# Nanobody mutations against an FF domain-containing protein

The target was an FF domain-containing protein from Protostomia.

Target sequence: MFHSLLNETEITLTSTWKEVKKQIREDQRFNKYSSSDRKREKEFTEYMHEKFVNAKADFRELLRETKVITYKTKKVVEENEGHLDDIEKVLENDKRFLTLDCVPEERRKILISHIDELDQKGIPPPPTATAPSHRGLK

Starting nanobody, numbered sequentially along the chain: QVQLQESGGGLVQAGGSLRLSCAASGTISNIVYMGWYRQAPGKERELVAGIYPSGITIYADSVKSRFTISRDNAKNTVYLQMNSLKPEDTAVYYCAAVDAARPHELYWGQGTQVTVSS

Co-folded model of the target and the binder:
């Protein structure tokens, strides 16, 4: 019930308990869940954690979809200062990248981790090059 | 939407050279990657060379030192200088680009045939 109330509330990754509480404290579900503000704040904190987990998962999916990031990318990054900035320029208009603007250092660590994972697998790239001149094949 | 036009393919003797061109046109907001890929009969399409706005270039190991990618930033055009061509370089060569508006998609040209005879 309280989780459902939070789902119906406009909440972003930068939302604070104070801001959200002000939006929802007049809703009947606010008091039905608990009379304890500490319990409500705890549930909000867990909700935000889950929202963060989901945002990071969405960003990892974007990285898997981004065809210019390959098993060879790690070497290019190691040899060229600024190549991570090039890759972020590729990603920077996607909402899944933008959602993590509040944690740019964590976002960059996720990108580096993805590049490291591709390097460890070391297998030829996926079939992004299988289709001649087309839109949306795959 | 971005449209890509390749040119410069053809038949060449082993040891020879070709220069490919690819111009991007149409609704262009910001090209953040351009590259060349190739596909030989019965093989998967593979990266040949790529270039970023920073000037950083990437190359397949099989073409490094023989091929050079370059970019005319003002024209949204990339070139592939292919020297010391070998019969195994025979393939359809495709230009690709990433536009910042759709970062997860590669836009593709129609391809240009390169045939290297011995």

All structures and binding effects here were inferred by computation, not observed in experiments.

## S54T

Ser54, in the nanobody's CDR2, hydrogen-bonded to Asp86 on a target helix. With threonine in its place, computed binding went down. Thr54 kept that bond and added a backbone hydrogen bond and packing against Asp86, so the contacts did not explain the loss. The starting design remained the current lead.

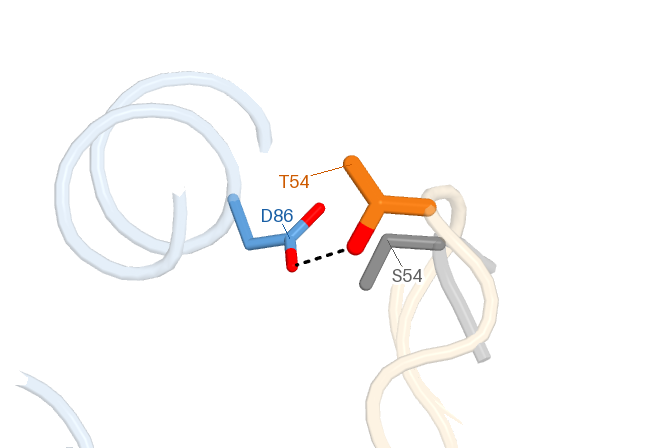
S54T beside target Asp86, with the old side chain in gray, the new one in orange and target residues in blue. These views use one predicted model apiece and draw its polar contacts as dashes; some don't hold up in repeat predictions, and the text doesn't count them.

## V32E + Y52Q

Val32 in CDR1 rested against the target's Val90, while Tyr52 in CDR2 lay against its His83 and Asp86. This pair was predicted to destabilize the complex severely and was dropped. No reliable binding mode emerged. A charge beside a hydrophobic valine and the loss of an aromatic ring were both plausible causes.

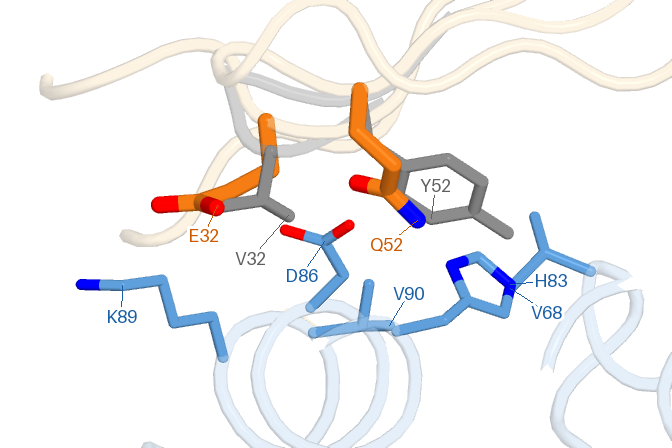
V32E + Y52Q overlaid on the earlier design's pose, near target His83, Asp86 and Val90.

## Y52T + S54G

Both nanobody residues met the target's Asp86, Tyr52 through packing and Ser54 through a hydrogen bond, and Tyr52 also touched His83. Computed binding fell, leaving the lead unchanged. The mutant could not be placed with confidence, perhaps because the smaller residues gave up both the ring's surface and the serine hydroxyl.

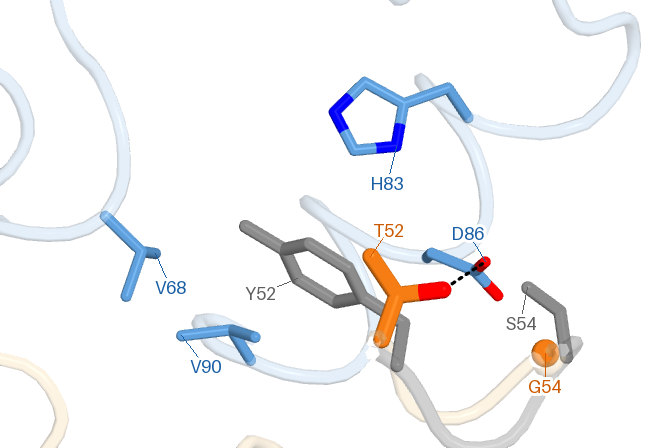
Y52T + S54G with target Val68, His83, Asp86 and Val90.

## V98I

Val98 in CDR3 only grazed the target's Val68 and Val90. Isoleucine left computed binding essentially unchanged and was not adopted. Its extra carbon did bring it snugly against both valines, but that added contact apparently counted for little.

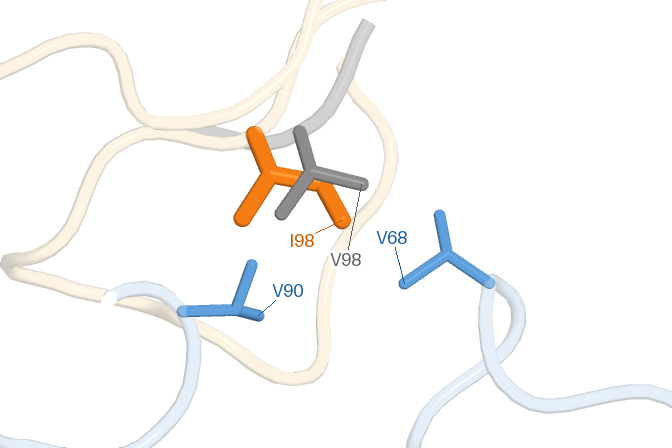
V98I next to target Val68 and Val90.

## A100S + L106E

In CDR3, Ala100 brushed the target's Asn93, and Leu106 leaned on its Lys67. Together the mutations were predicted to destabilize the complex, so the pair was set aside.

Ser100 hydrogen-bonded to Asn93, Glu106 still touched Lys67, and the nanobody's Ser54 gained a backbone hydrogen bond to Asp86. Glutamate formed no salt bridge with the lysine, so it may have sacrificed leucine's hydrophobic surface for little return, though neither mutation was tested alone.

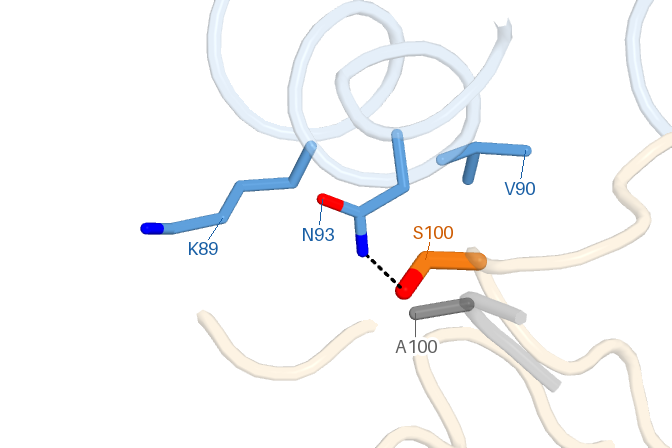
A100S near target Lys89, Val90 and Asn93.

## I56V + L106D

Ile56 in CDR2 sat against the target's Asn80 and His83, and Leu106 against its Lys67. Computed binding went down, and the starting design stayed in front. The mutant's placement was uncertain. Both replacements were shorter and aspartate was also charged, so lost nonpolar contact at either site could have been responsible.

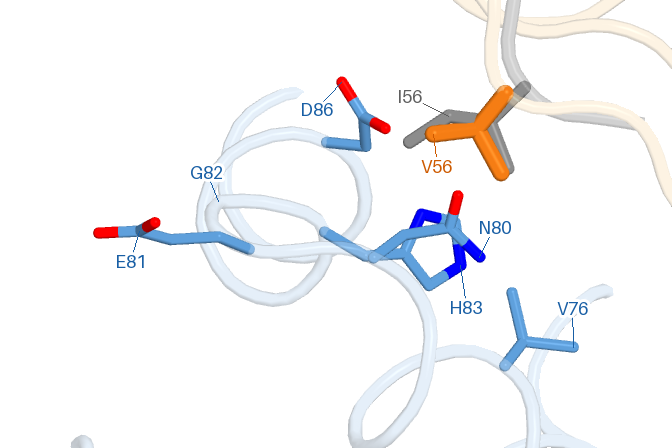
I56V with target Asn80, His83 and neighboring residues.

## S54H + I58M

Ser54 supplied a hydrogen bond to the target's Asp86, and Ile58, also in CDR2, made hydrophobic contact with its Val76. A steep drop in computed binding ruled this mutant out. It had no dependable docked structure. Histidine may have been too bulky for the serine's spot, or flexible methionine may have fitted Val76 less well than isoleucine.

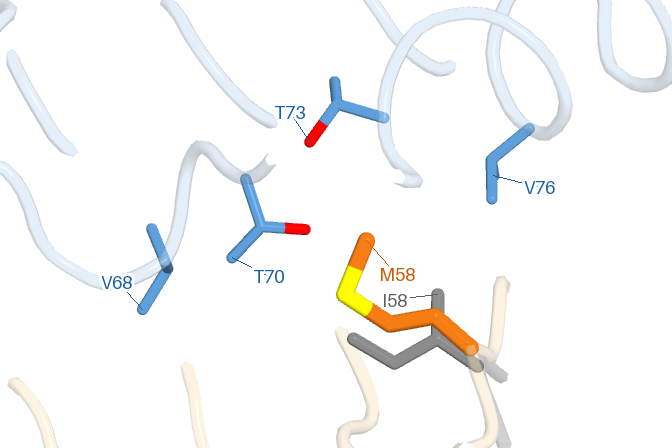
I58M among target Val68, Thr70, Thr73 and Val76.

## Y52H + S54N

These mutations replaced the nanobody ring lying on the target's His83 and Asp86 and the serine bonded to Asp86. They were predicted to destabilize the complex greatly, and the lead stood. No convincing pose was found. Although histidine is aromatic and asparagine can donate hydrogen bonds, this more polar pair presumably could not reproduce the original fit.

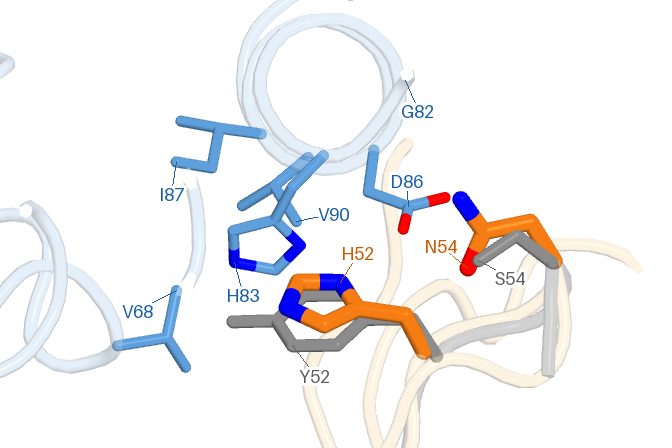
Y52H + S54N superimposed on the earlier design's pose, around target His83, Asp86 and Val90.

## H104Y

His104 in CDR3 packed against Glu65 on a target helix. Computed binding went up with tyrosine, and this mutant became the current lead.

Tyr104 retained the Glu65 contact and gained a backbone hydrogen bond to the target's Lys67. Over in CDR2, Pro53 now touched the target's Asp86 and Lys89, and Ser54 added a backbone hydrogen bond to Asp86. The larger ring may have helped seat the whole nanobody more closely.

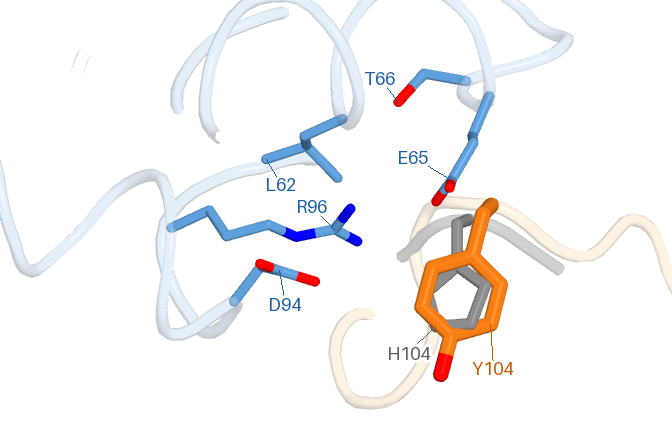
H104Y with target Leu62, Glu65, Thr66, Asp94 and Arg96.

## L106A

The nanobody's Leu106 lay against Lys67 in a target loop. Trimming it to alanine sent computed binding sharply down, so H104Y alone remained the lead. The modelled arrangement became unreliable. Lysine has a long hydrocarbon stem, and leucine probably covered it in a way that a methyl group could not.

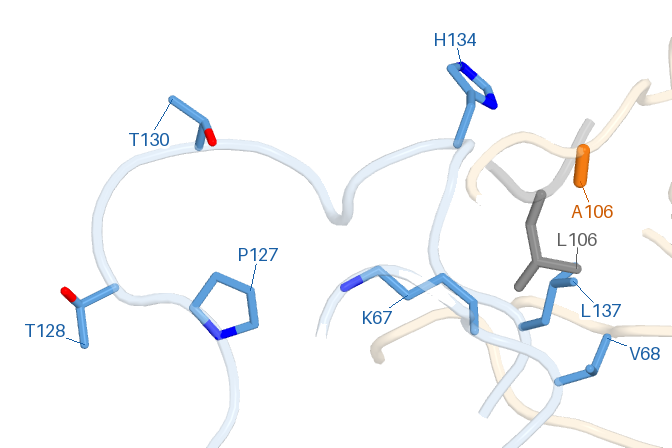
L106A near target Lys67, Val68 and surrounding residues.

## I56E

The nanobody's Ile56 contacted the target's Asn80 and His83. Glutamate here was predicted to be strongly destabilizing and was not kept. With no trustworthy pose, the cause was uncertain, but the mutation exchanged a hydrophobic side chain for a negative charge near the target's acidic Glu81 and Asp86.

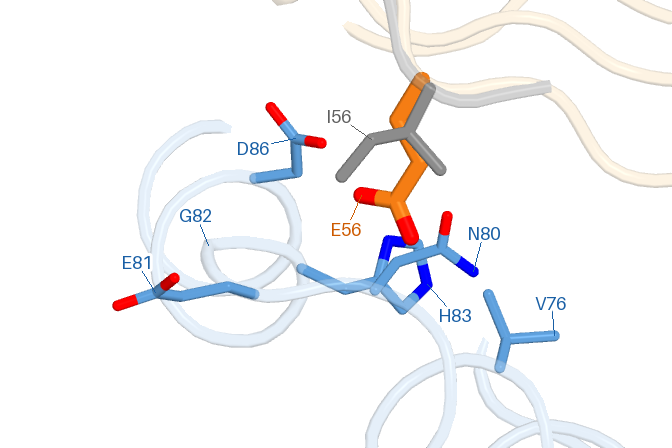
I56E laid onto the earlier design's pose, near target Asn80, Glu81, His83 and Asp86.

## I28T + A100S

Ile28 in CDR1 had no lasting contact with the target, and Ala100 only skimmed the target's Val90 and Asn93. The pair was predicted to stabilize the complex and joined H104Y in the current lead.

Thr28 still made no consistent contact. Ser100 nestled against Asn93, hydrogen-bonded to it, and formed backbone-to-backbone hydrogen bonds with Asn93 and Asp94. That made serine the likelier contributor and cast suspicion on L106E in the earlier pairing, but an indirect effect of I28T could not be excluded.

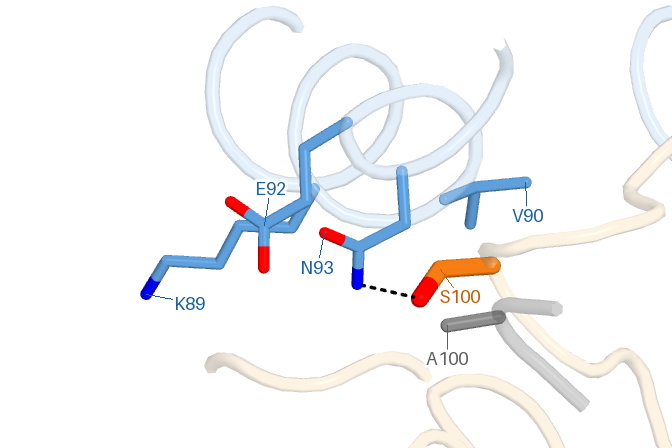
A100S beside target Lys89, Val90, Glu92 and Asn93.

## Y33K

Tyr33 in CDR1 covered the target's Val68. Computed binding plunged with lysine, and the mutation was discarded. The mutant had no well-defined placement. A flexible, charged side chain was probably a poor substitute for a broad ring over this hydrophobic residue.

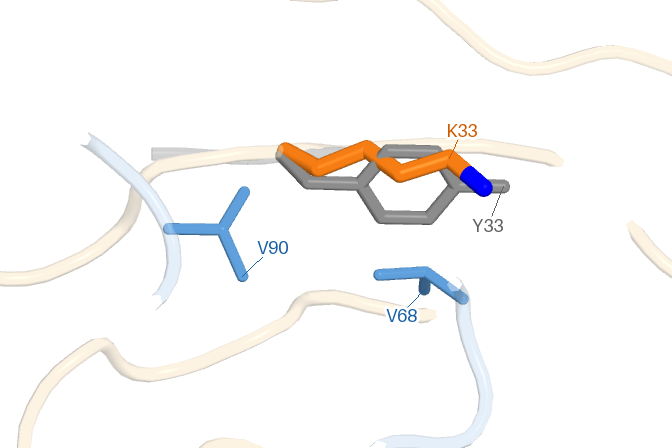
Y33K overlaid on the earlier design's pose, with target Val68 and Val90.

## V32F + Y104Q

In the current lead, Val32 touched the target's Lys89 and Val90, while Tyr104 met its Glu65 and made a backbone hydrogen bond to Lys67. Changing both was predicted to destabilize the complex substantially, so both residues stayed. No binding mode could be assigned with confidence. Phenylalanine may have crowded the valine's space, glutamine may have lacked the ring's packing surface, or both.

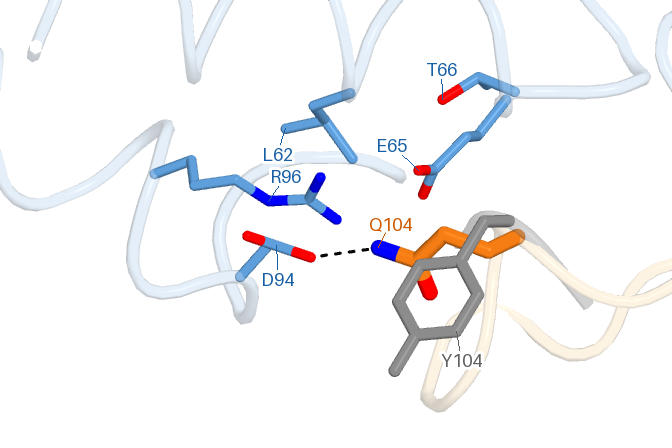
Y104Q among target Leu62, Glu65, Thr66, Asp94 and Arg96.

## Y52F + I56L

The nanobody's Tyr52 now hydrogen-bonded to the backbone of the target's Val68, besides lying on His83 and Asp86. Ile56 still met the target's Asn80 and His83. Computed binding rose, making this mutant the current lead.

Phe52 lost the hydrogen bond but packed against Val68 and Val90 as well as His83 and Asp86. Leu56 kept isoleucine's partners. A purely hydrophobic ring may have suited the valines better, although leucine's different shape could also have contributed.

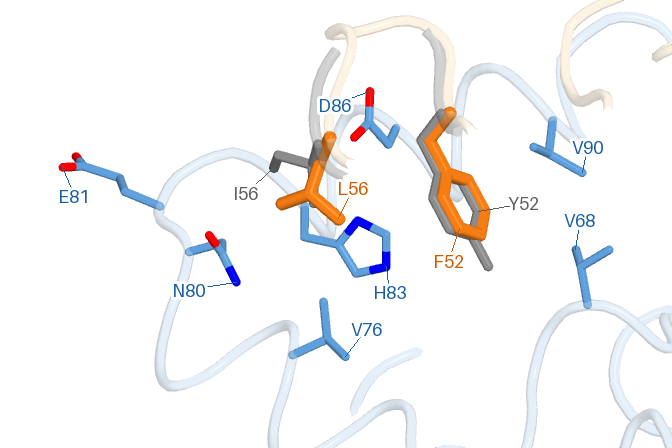
Y52F + I56L with target Val68, Asn80, His83, Asp86 and Val90.

## The final design and what the predictions favor

The best design carried I28T + Y52F + I56L + A100S + H104Y. Its computed binding was far above that of the start, and its interface was modelled with confidence.

Final sequence: QVQLQESGGGLVQAGGSLRLSCAASGTTSNIVYMGWYRQAPGKERELVAGIFPSGLTIYADSVKSRFTISRDNAKNTVYLQMNSLKPEDTAVYYCAAVDSARPYELYWGQGTQVTVSS

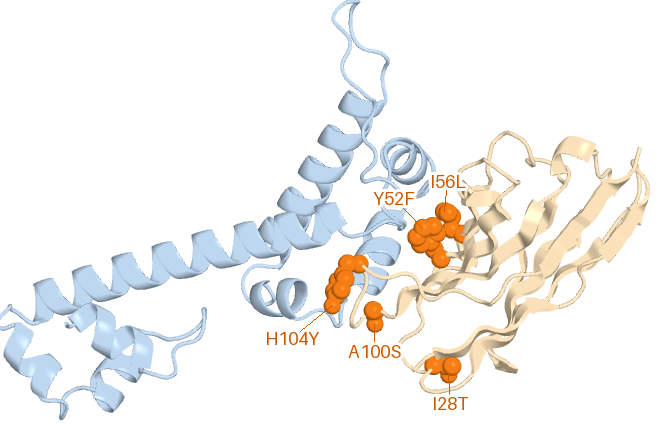
The final complex, with the target in pale blue, the nanobody in pale orange and side chains that differ from the start as orange spheres.

The predictions favored hydrophobic cover for the target's Val68 and Val90, supplied by the nanobody's small Val32, aromatic Tyr33 and Phe52, and Pro103. Around these, they favored aliphatic side chains: Leu56 against the target's Asn80 and His83, Ile58 against Val76, and Leu106 along Lys67. At nanobody position 104, tyrosine was preferred to histidine beside the target's Glu65.

Small hydrogen-bonding residues suited the polar sites, with Ser54 at the target's Asp86 and Ser100 at Asn93 and Asp94. The framework's Glu44 also formed a modelled salt bridge with the target's Lys138, though its importance was never tested.

The clearest things to avoid, each predicted from a single mutation, were lysine at nanobody position 33, glutamate at 56, alanine at 106 and, less severely, threonine at 54. Paired mutations also argued against smaller, polar residues at 52 and acidic ones at 32 or 106, with less certainty about which change was to blame.